# Designing a minibinder against a Bacteroidota phosphoesterase

The target was a phosphoesterase from Bacteroidota, possibly a single domain of the full protein. Its binding site consisted mostly of loops, mixing hydrophobic side chains with histidines, lysines and arginines.

Target sequence: MKNIVLLSDTHGYWDERITAYLEEADELWHGGDIGELHLEALVPKHVHVRAVYGNIDDEKMRHRYPEYQHFHLEGLKFTLVHIAGMPPRYAKGVKAVLKREQPDWLVCGHSHICRVQKDADLGLLYVNPGAAGRKGFHRVRTLMRFRLDAGKVSNMQVIELGLRAAPTPELLEG

The starting binder had 73 residues and three helices: MTKLEKYKEKALKEFKKVYKKEYKKEHPSSVLDEMSEDLADYMVEFIEQVIPDATDKEIDEIIEYFKEVIKKQ

This is the structural model for those sequences.
Amino acid sequence: MKNIVLLSDTHGYWDERITAYLEEADELWHGGDIGELHLEALVPKHVHVRAVYGNIDDEKMRHRYPEYQHFHLEGLKFTLVHIAGMPPRYAKGVKAVLKREQPDWLVCGHSHICRVQKDADLGLLYVNPGAAGRKGFHRVRTLMRFRLDAGKVSNMQVIELGLRAAPTPELLEG
Amino acid sequence: MTKLEKYKEKALKEFKKVYKKEYKKEHPSSVLDEMSEDLADYMVEFIEQVIPDATDKEIDEIIEYFKEVIKKQ
């Protein structure tokens, strides 16, 4: 049994509540566009980190994290990539990777759109946690958490961290 | 003006209308306009990365898709 926190598109912003959710988690999966964050310093030591780079991440980040992660966990196969497109329209080259790897889940970021969708043609679950950061067109910052156990997913939740835009001075003063 | 620039301008106008209709009470118009511009930029990037040969009909369908994304937030 593994408890997972999945998030993406932090763009250099780390909401402190993310750390609180990670205290109860076994793994953090980061869908890319990490930004200027030191994940090792922010994530509790007991938490295993799986991350990919995104389009805004610099060369140092791209040397630290791959473009794709392919892995098995709790009887399921996963592919993690930042830019995937959306079913049925995948980004260039992604569909070929999915046909070769045949994952049970495709996990991605980039669109800032929180979405879980079955792709029956490829036999996979498409999962995007939305964006946890403060840059983009998303209204609400999100992360996902779920439990994996022997090929089954349970307790899948989308956690809303707050509005993307910070409170303005006029809202604080009333 | 390029085909994508024309469609970006169309999408931006429509996204502003939807953002204001749905979220006027949550944010000032300037913030909603910023979000609309970010989405229009993302839409162009999506077309270039995912369906660079999109037809006019397909681009209109993409615009409608992103309007629904705004509403479902």
């Amino acid at each position: 049994m593994k408890n997972i926190v999945l998030l993406s598109d932090t763009h250099g912003y780390w909401d402190e509540r993310i750390t609180a959710y990670l205290e109860e988690a076994d793994e953090l999966w980061h869908g890319g566009d990490i930004g200027e964050l030191h994940l090792e310093a922010l994530v509790p030591k007991h938490v295993h980190v799986r991350a990919v780079y995104g389009n805004i991440d610099d060369e140092k980040m791209r040397h630290r994290y791959p473009e794709y992660q392919h892995f098995h966990l709790e009887g399921l196969k996963f592919t993690l990539v930042h830019i995937a497109g959306m079913p049925p329209r995948y980004a260039k080259g992604v569909k070929a990777v999915l046909k070769r790897e045949q994952p049970d889940w495709l996990v991605c970021g980039h669109s800032h759109i929180c979405r879980v969708q079955k792709d029956a043609d490829l036999g996979l679950l498409y999962v995007n946690p939305g964006a946890a950061g403060r840059k983009g067109f998303h209204r609400v910052r999100t992360l996902m958490r779920f439990r994996l156990d022997a090929g089954k997913v349970s307790n899948m939740q989308v956690i809303e961290l707050g509005l993307r835009a910070a409170p303005t001075p006029e809202l604080l003063e009333g | 003006m390029t085909k994508l620039e024309k469609y970006k301008e169309k999408a931006l106008k429509e996204f502003k209308k939807v953002y204001k209709k749905e979220y006027k009470k949550e944010h000032p118009s300037s913030v909603l306009d910023e979000m609309s511009e970010d989405l229009a930029d993302y839409m162009v990037e999506f077309i270039e990365q995912v369906i660079p040969d999109a037809t006019d009909k397909e681009i209109d369908e993409i615009i409608e898709y992103f309007k629904e994304v705004i509403k479902k937030q």

All structures and outcomes here were computational predictions, and none was measured. Each trial made substitutions in the parent sequence, meaning the best design up to that point.

## Anchors on the first and third helices

Trial 1 made Y19A, and my guess from the prediction was that it greatly weakened binding. Tyr19, in the binder's first helix, had hydrogen-bonded to the backbone of target Phe137. With alanine, no reliable complex could be modelled. Losing so large a side chain may have removed support for the helices as well as a contact.

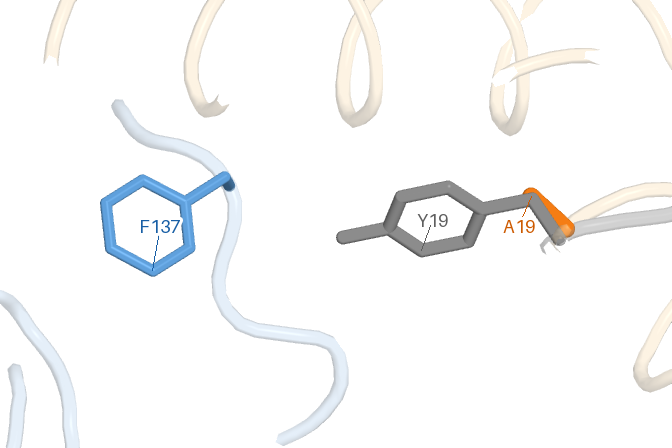
Y19A beside target Phe137, with old side chains gray, new ones orange and target residues blue in all close-ups. In every panel, a dashed line is a polar contact in that particular model; some don't hold up in repeat predictions, and the text doesn't count them.

Trial 2 made E58W, whose predicted affinity trailed that of the parent sequence. Glu58, in the binder's third helix, had formed a salt bridge with target Arg89. The variant's placement was uncertain, but a bulky, neutral ring was presumably a poor replacement for the complementary charge.

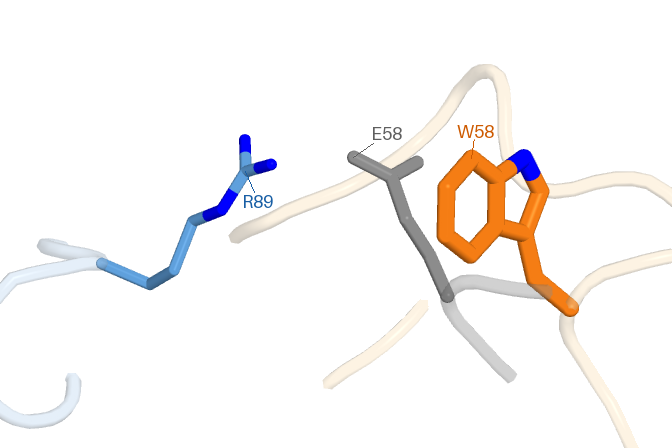
E58W beside target Arg89.

## The binder's loop and tail near target Arg139

In trial 3, H27F was predicted to bind far better than the parent sequence. His27, in the loop after the binder's first helix, had only grazed target Leu163 and Ala165. Phenylalanine rested against both and against target Arg139. A nonpolar ring probably suited these hydrophobic side chains and the arginine's hydrocarbon stem. H27F was carried forward.

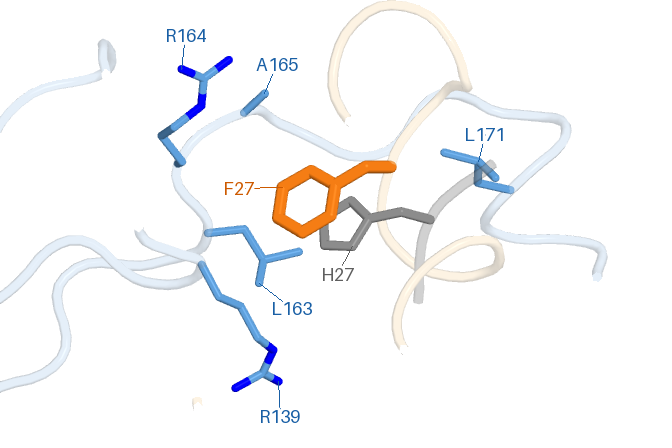
H27F among target Arg139, Leu163 and Ala165.

Trial 4's Q73W left predicted binding about on par with the parent sequence. The binder's terminal Gln73 had hydrogen-bonded to the backbone of target Phe137 and Arg139 and lain against His138 and Arg139. Tryptophan added packing on target Ile113 and Phe137 but gave up the bond to Phe137. The changes seemed to cancel, and glutamine stayed.

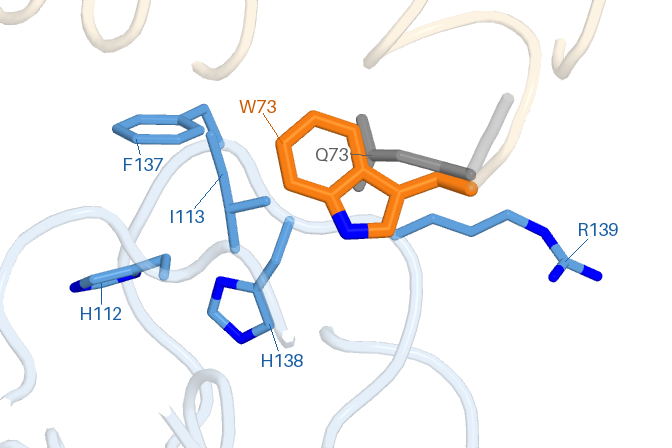
Q73W near target Ile113, Phe137, His138 and Arg139.

Following F27Y in trial 5, the binder was expected to hold the target more weakly. Tyrosine still lay against target Leu163 and Ala165, but exchanged packing on Arg139 for hydrogen bonds to the backbone of Arg139, Arg164 and Ala165. Other contacts shifted, with binder Tyr42 leaving target His110. The new bonds may not have repaid the cost of burying a hydroxyl.

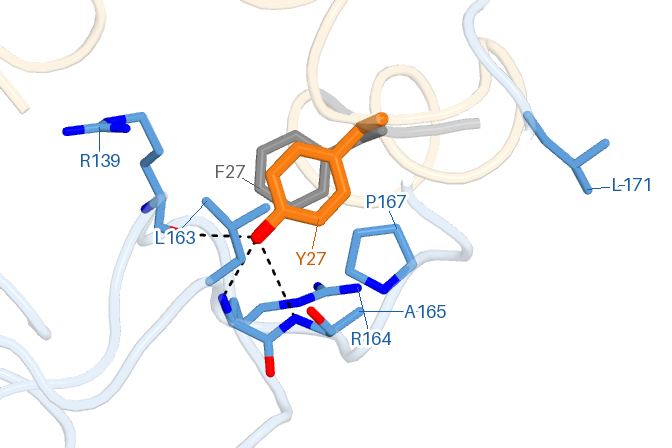
F27Y among target Arg139, Leu163, Arg164 and Ala165.

Trial 6 combined F27L, S29A and V31I, which I took from the prediction to weaken binding. Leucine only brushed target Arg139 and Ala165, where phenylalanine had packed. In the binder's second helix, position 29 made no lasting target contact either way, while Ile31 gained packing on target Ala165. Loss of the ring was a plausible cause, though it was not isolated.

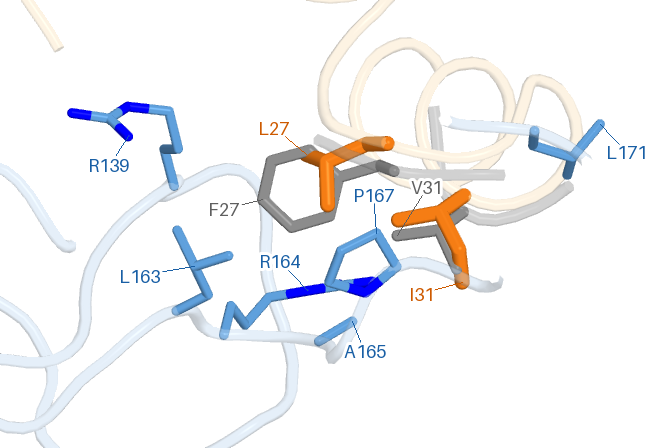
F27L and V31I near target Arg139, Leu163 and Ala165.

## The helical face over target Ile113, Phe137 and His110

In trial 7, V69I gave a predicted affinity roughly equal to that of the parent sequence. At this position in the binder's third helix, both side chains leaned on target Ile113. The extra carbon apparently added little to an existing hydrophobic contact, so valine remained.

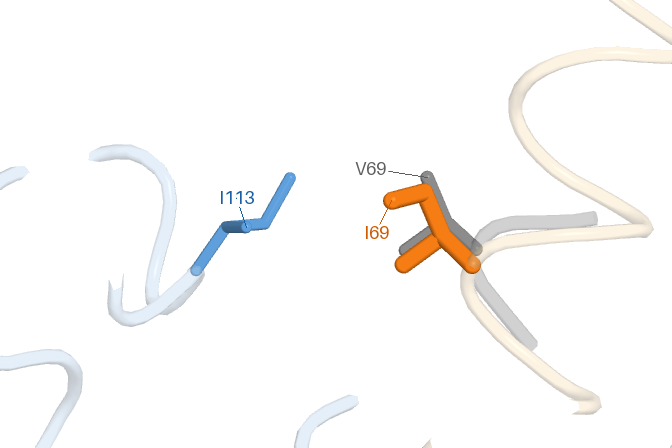
V69I beside target Ile113.

Trial 8 tested M35Q, which was computed to bind worse than the parent sequence. Met35, in the binder's second helix, had lain against target Phe137. Glutamine kept that contact and added a hydrogen bond to the backbone of target His138. Its polar amide was probably a poorer partner for the ring than methionine's long, nonpolar chain.

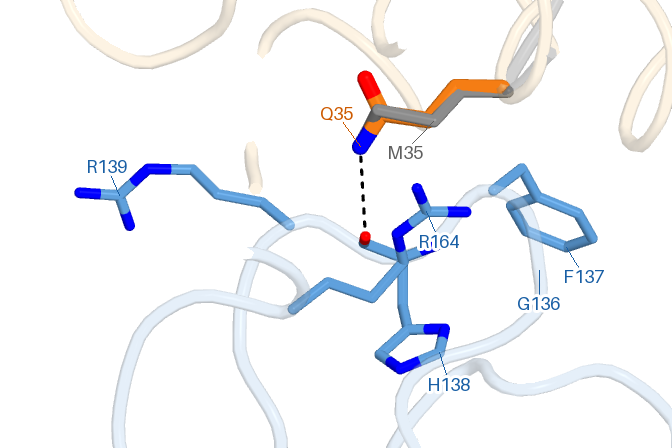
M35Q beside target Phe137 and His138.

Trial 9 combined Y19F, Y42F and E45D, giving a binder predicted to be tighter than the parent sequence. Phe19 lost the hydrogen bond to target Phe137 and scarcely reached it, so that bond was evidently dispensable here. In the second helix, Phe42 kept tyrosine's packing on target His110, Ser111 and Phe137, and the shorter Asp45 kept the hydrogen bond to His110.

Elsewhere, binder Asp38 gained a salt bridge with target Arg164, and binder Phe46 and Phe66 settled against target Met86. The helices may have seated more closely, but no single substitution could be credited. All three were carried forward.

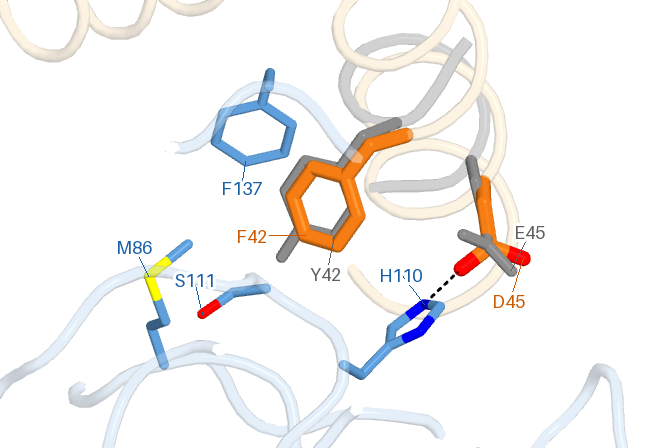
Y42F and E45D near target Met86, His110, Ser111 and Phe137.

## The arginine-rich rim and neighbouring positions

Following E34N in trial 10, modelled binding was weaker. Glu34, in the binder's second helix, had formed a salt bridge with target Arg164, whereas asparagine offered only a hydrogen bond. Pairing the charges likely mattered more than simply making a polar contact.

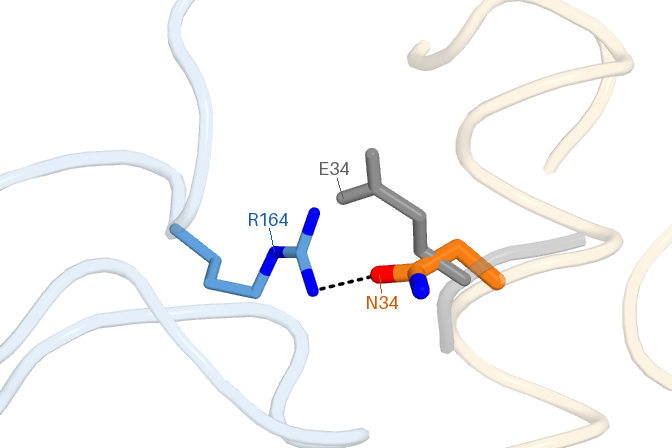
E34N beside target Arg164.

Trial 11 combined E26F, M35V and Q49L, and my reading of the prediction was that they greatly weakened binding. Glu26, in the binder's first helix, had packed and formed a salt bridge with target Arg139. Binder Met35 had lain on target Phe137, and binder Gln49, in the second helix, had shared a backbone hydrogen bond with target Lys92. No dependable arrangement emerged for the variant. The lost charge and the shortened side chain at 35 were both plausible causes.

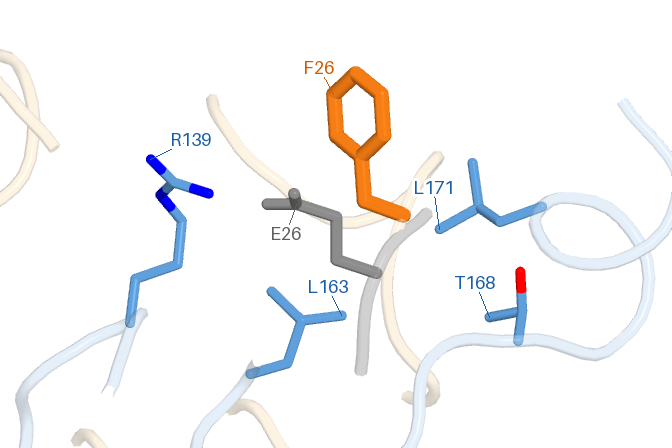
E26F near target Arg139 and Leu163.

Trial 12 joined M35E, I51Q and F66K, whose predicted affinity fell far below that of the parent sequence. Binder Met35 had packed on target Phe137, the loop residue Ile51 on target Arg89, and the third helix's Phe66 on target Met86. The variant could not be placed reliably. Making all three polar or charged probably eroded hydrophobic packing, although their separate effects were unknown.

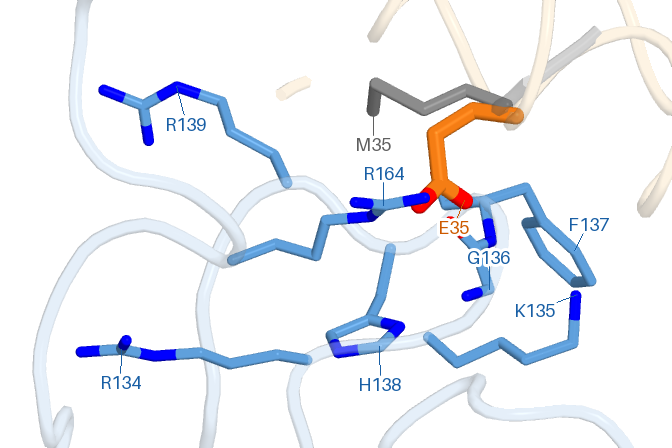
M35E near target Phe137, with the variant superimposed on the earlier design's pose.

In trial 13, V31F, E34D and D38S together were computed to bind far worse than the parent sequence. Binder Phe31 still touched target Ala165, and Asp34 still paired with target Arg164. Ser38, also in the second helix, lay against target Gly136 and Phe137 but lacked aspartate's hydrogen bond to the Gly136 backbone and its salt bridge with Arg164. Binder Glu26 and Phe27 also lost some packing. The missing carboxylate or crowding by the new ring could have contributed.

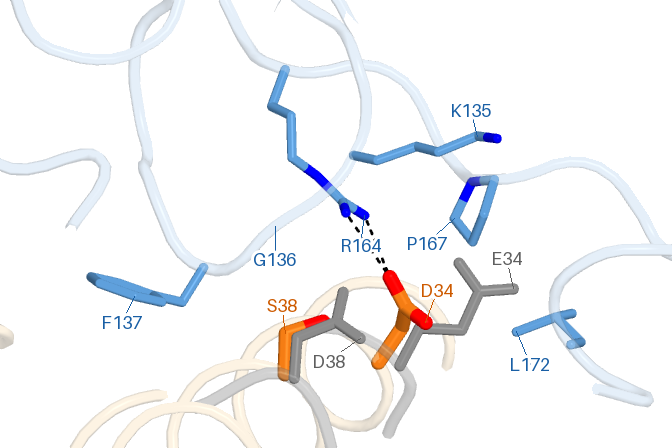
D38S and E34D near target Gly136, Phe137 and Arg164.

Trial 14's E26W made a binder likely looser than the parent sequence, according to the prediction. Tryptophan packed on target Arg139 and Leu163, and its backbone hydrogen-bonded to that of target Thr168. However, the salt bridge with Arg139 vanished, as did binder Gln73's bond to that residue and binder Phe46's contact with target Met86. Added bulk seemingly could not replace the charge.

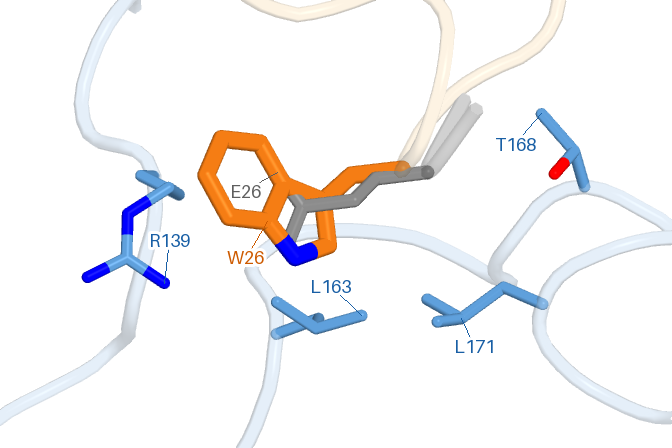
E26W near target Arg139, Leu163 and Thr168.

## Along the second helix

Following M35A in trial 15, the binder was predicted to bind much more weakly. Alanine still touched target Phe137, while binder Asp38 lost its salt bridge with target Arg164. A methyl group probably filled too little space. Together with M35Q, this suggested that position 35 needed both length and nonpolar character.

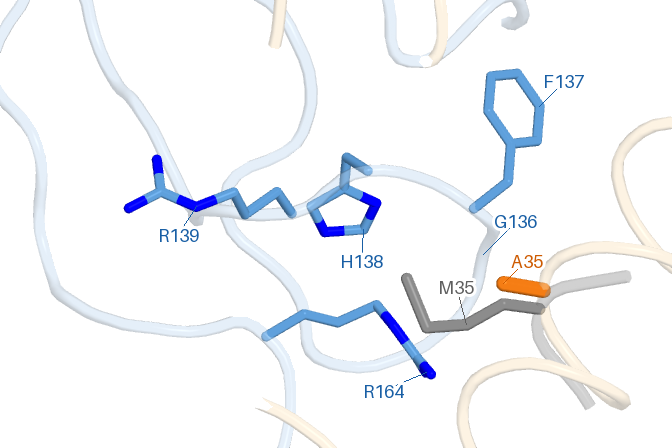
M35A near target Phe137 and Arg164.

Trial 16 made Q49R, which I judged from the prediction to strengthen binding. Arginine kept the backbone hydrogen bond with target Lys92, a bond that does not use the side chain, and additionally reached target Ile83. No salt bridge appeared, so its longer reach was the likelier explanation. Q49R was carried forward.

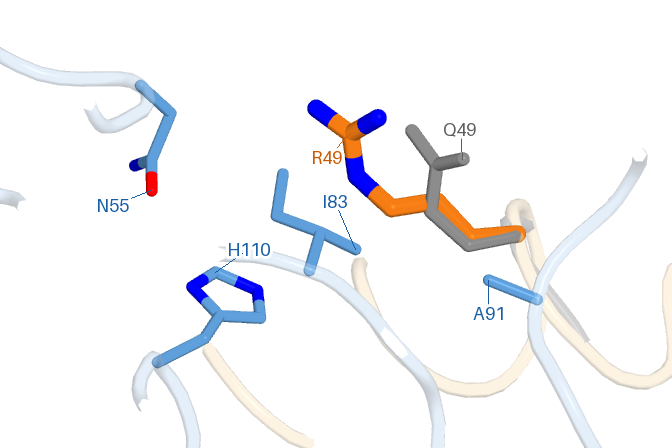
Q49R near target Asn55, Ile83, Ala91 and His110.

In trial 17, the affinity predicted for F42D trailed that of the parent sequence. Binder Phe42 had spanned target Met86, His110, Ser111 and Phe137, but aspartate only skimmed the latter two. Binder Phe46 and Phe66 also left Met86, and new contacts, including a salt bridge from binder Asp38 to target Lys135, did not compensate. This patch apparently preferred an aromatic ring to a small charged group.

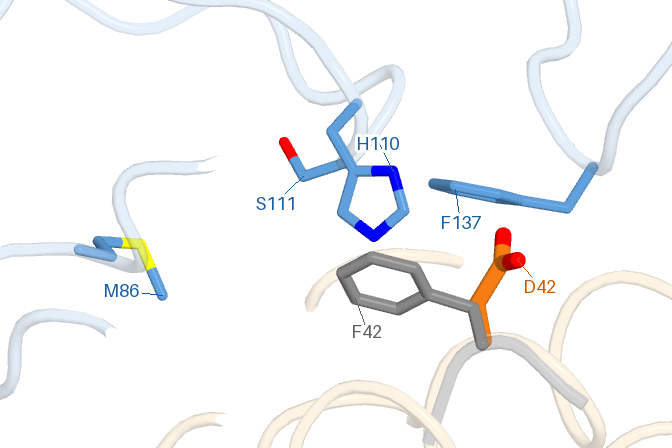
F42D among target Met86, His110, Ser111 and Phe137.

## What the target wanted from a binder

The best design came from trial 16 and carried Y19F, H27F, Y42F, E45D and Q49R. Its interface was modelled with confidence, and it was predicted to bind far better than the starting design.

Final sequence: MTKLEKYKEKALKEFKKVFKKEYKKEFPSSVLDEMSEDLADFMVDFIERVIPDATDKEIDEIIEYFKEVIKKQ

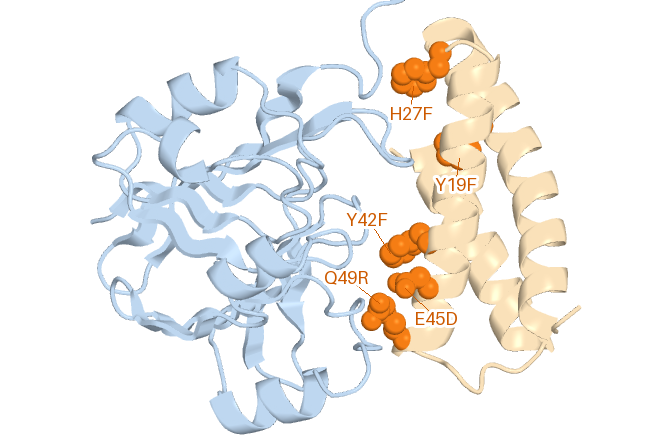
The final complex, with the target pale blue, the binder pale orange and side chains that differ from the start as orange spheres.

The predictions favored a hydrophobic centre on the binder: phenylalanine at 27 against target Arg139, Leu163 and Ala165, methionine at 35 against target Phe137, and an aromatic ring at 42 over target His110, Ser111 and Phe137. Position 19 appeared to need bulk more than a hydroxyl.

Around that centre, they favored acidic binder residues at 26, 34 and 58, paired respectively with target Arg139, Arg164 and Arg89, and a long arginine at 49 reaching target Ile83. Support for Asp38, Asp45, Ile51 and Phe66 came only from combined substitutions, while extra bulk at 69 or 73 made little difference.

The predictions argued against removing those acidic charges, shrinking positions 19, 35 or 42, or putting polar groups at 27 and 35, even when they made new hydrogen bonds.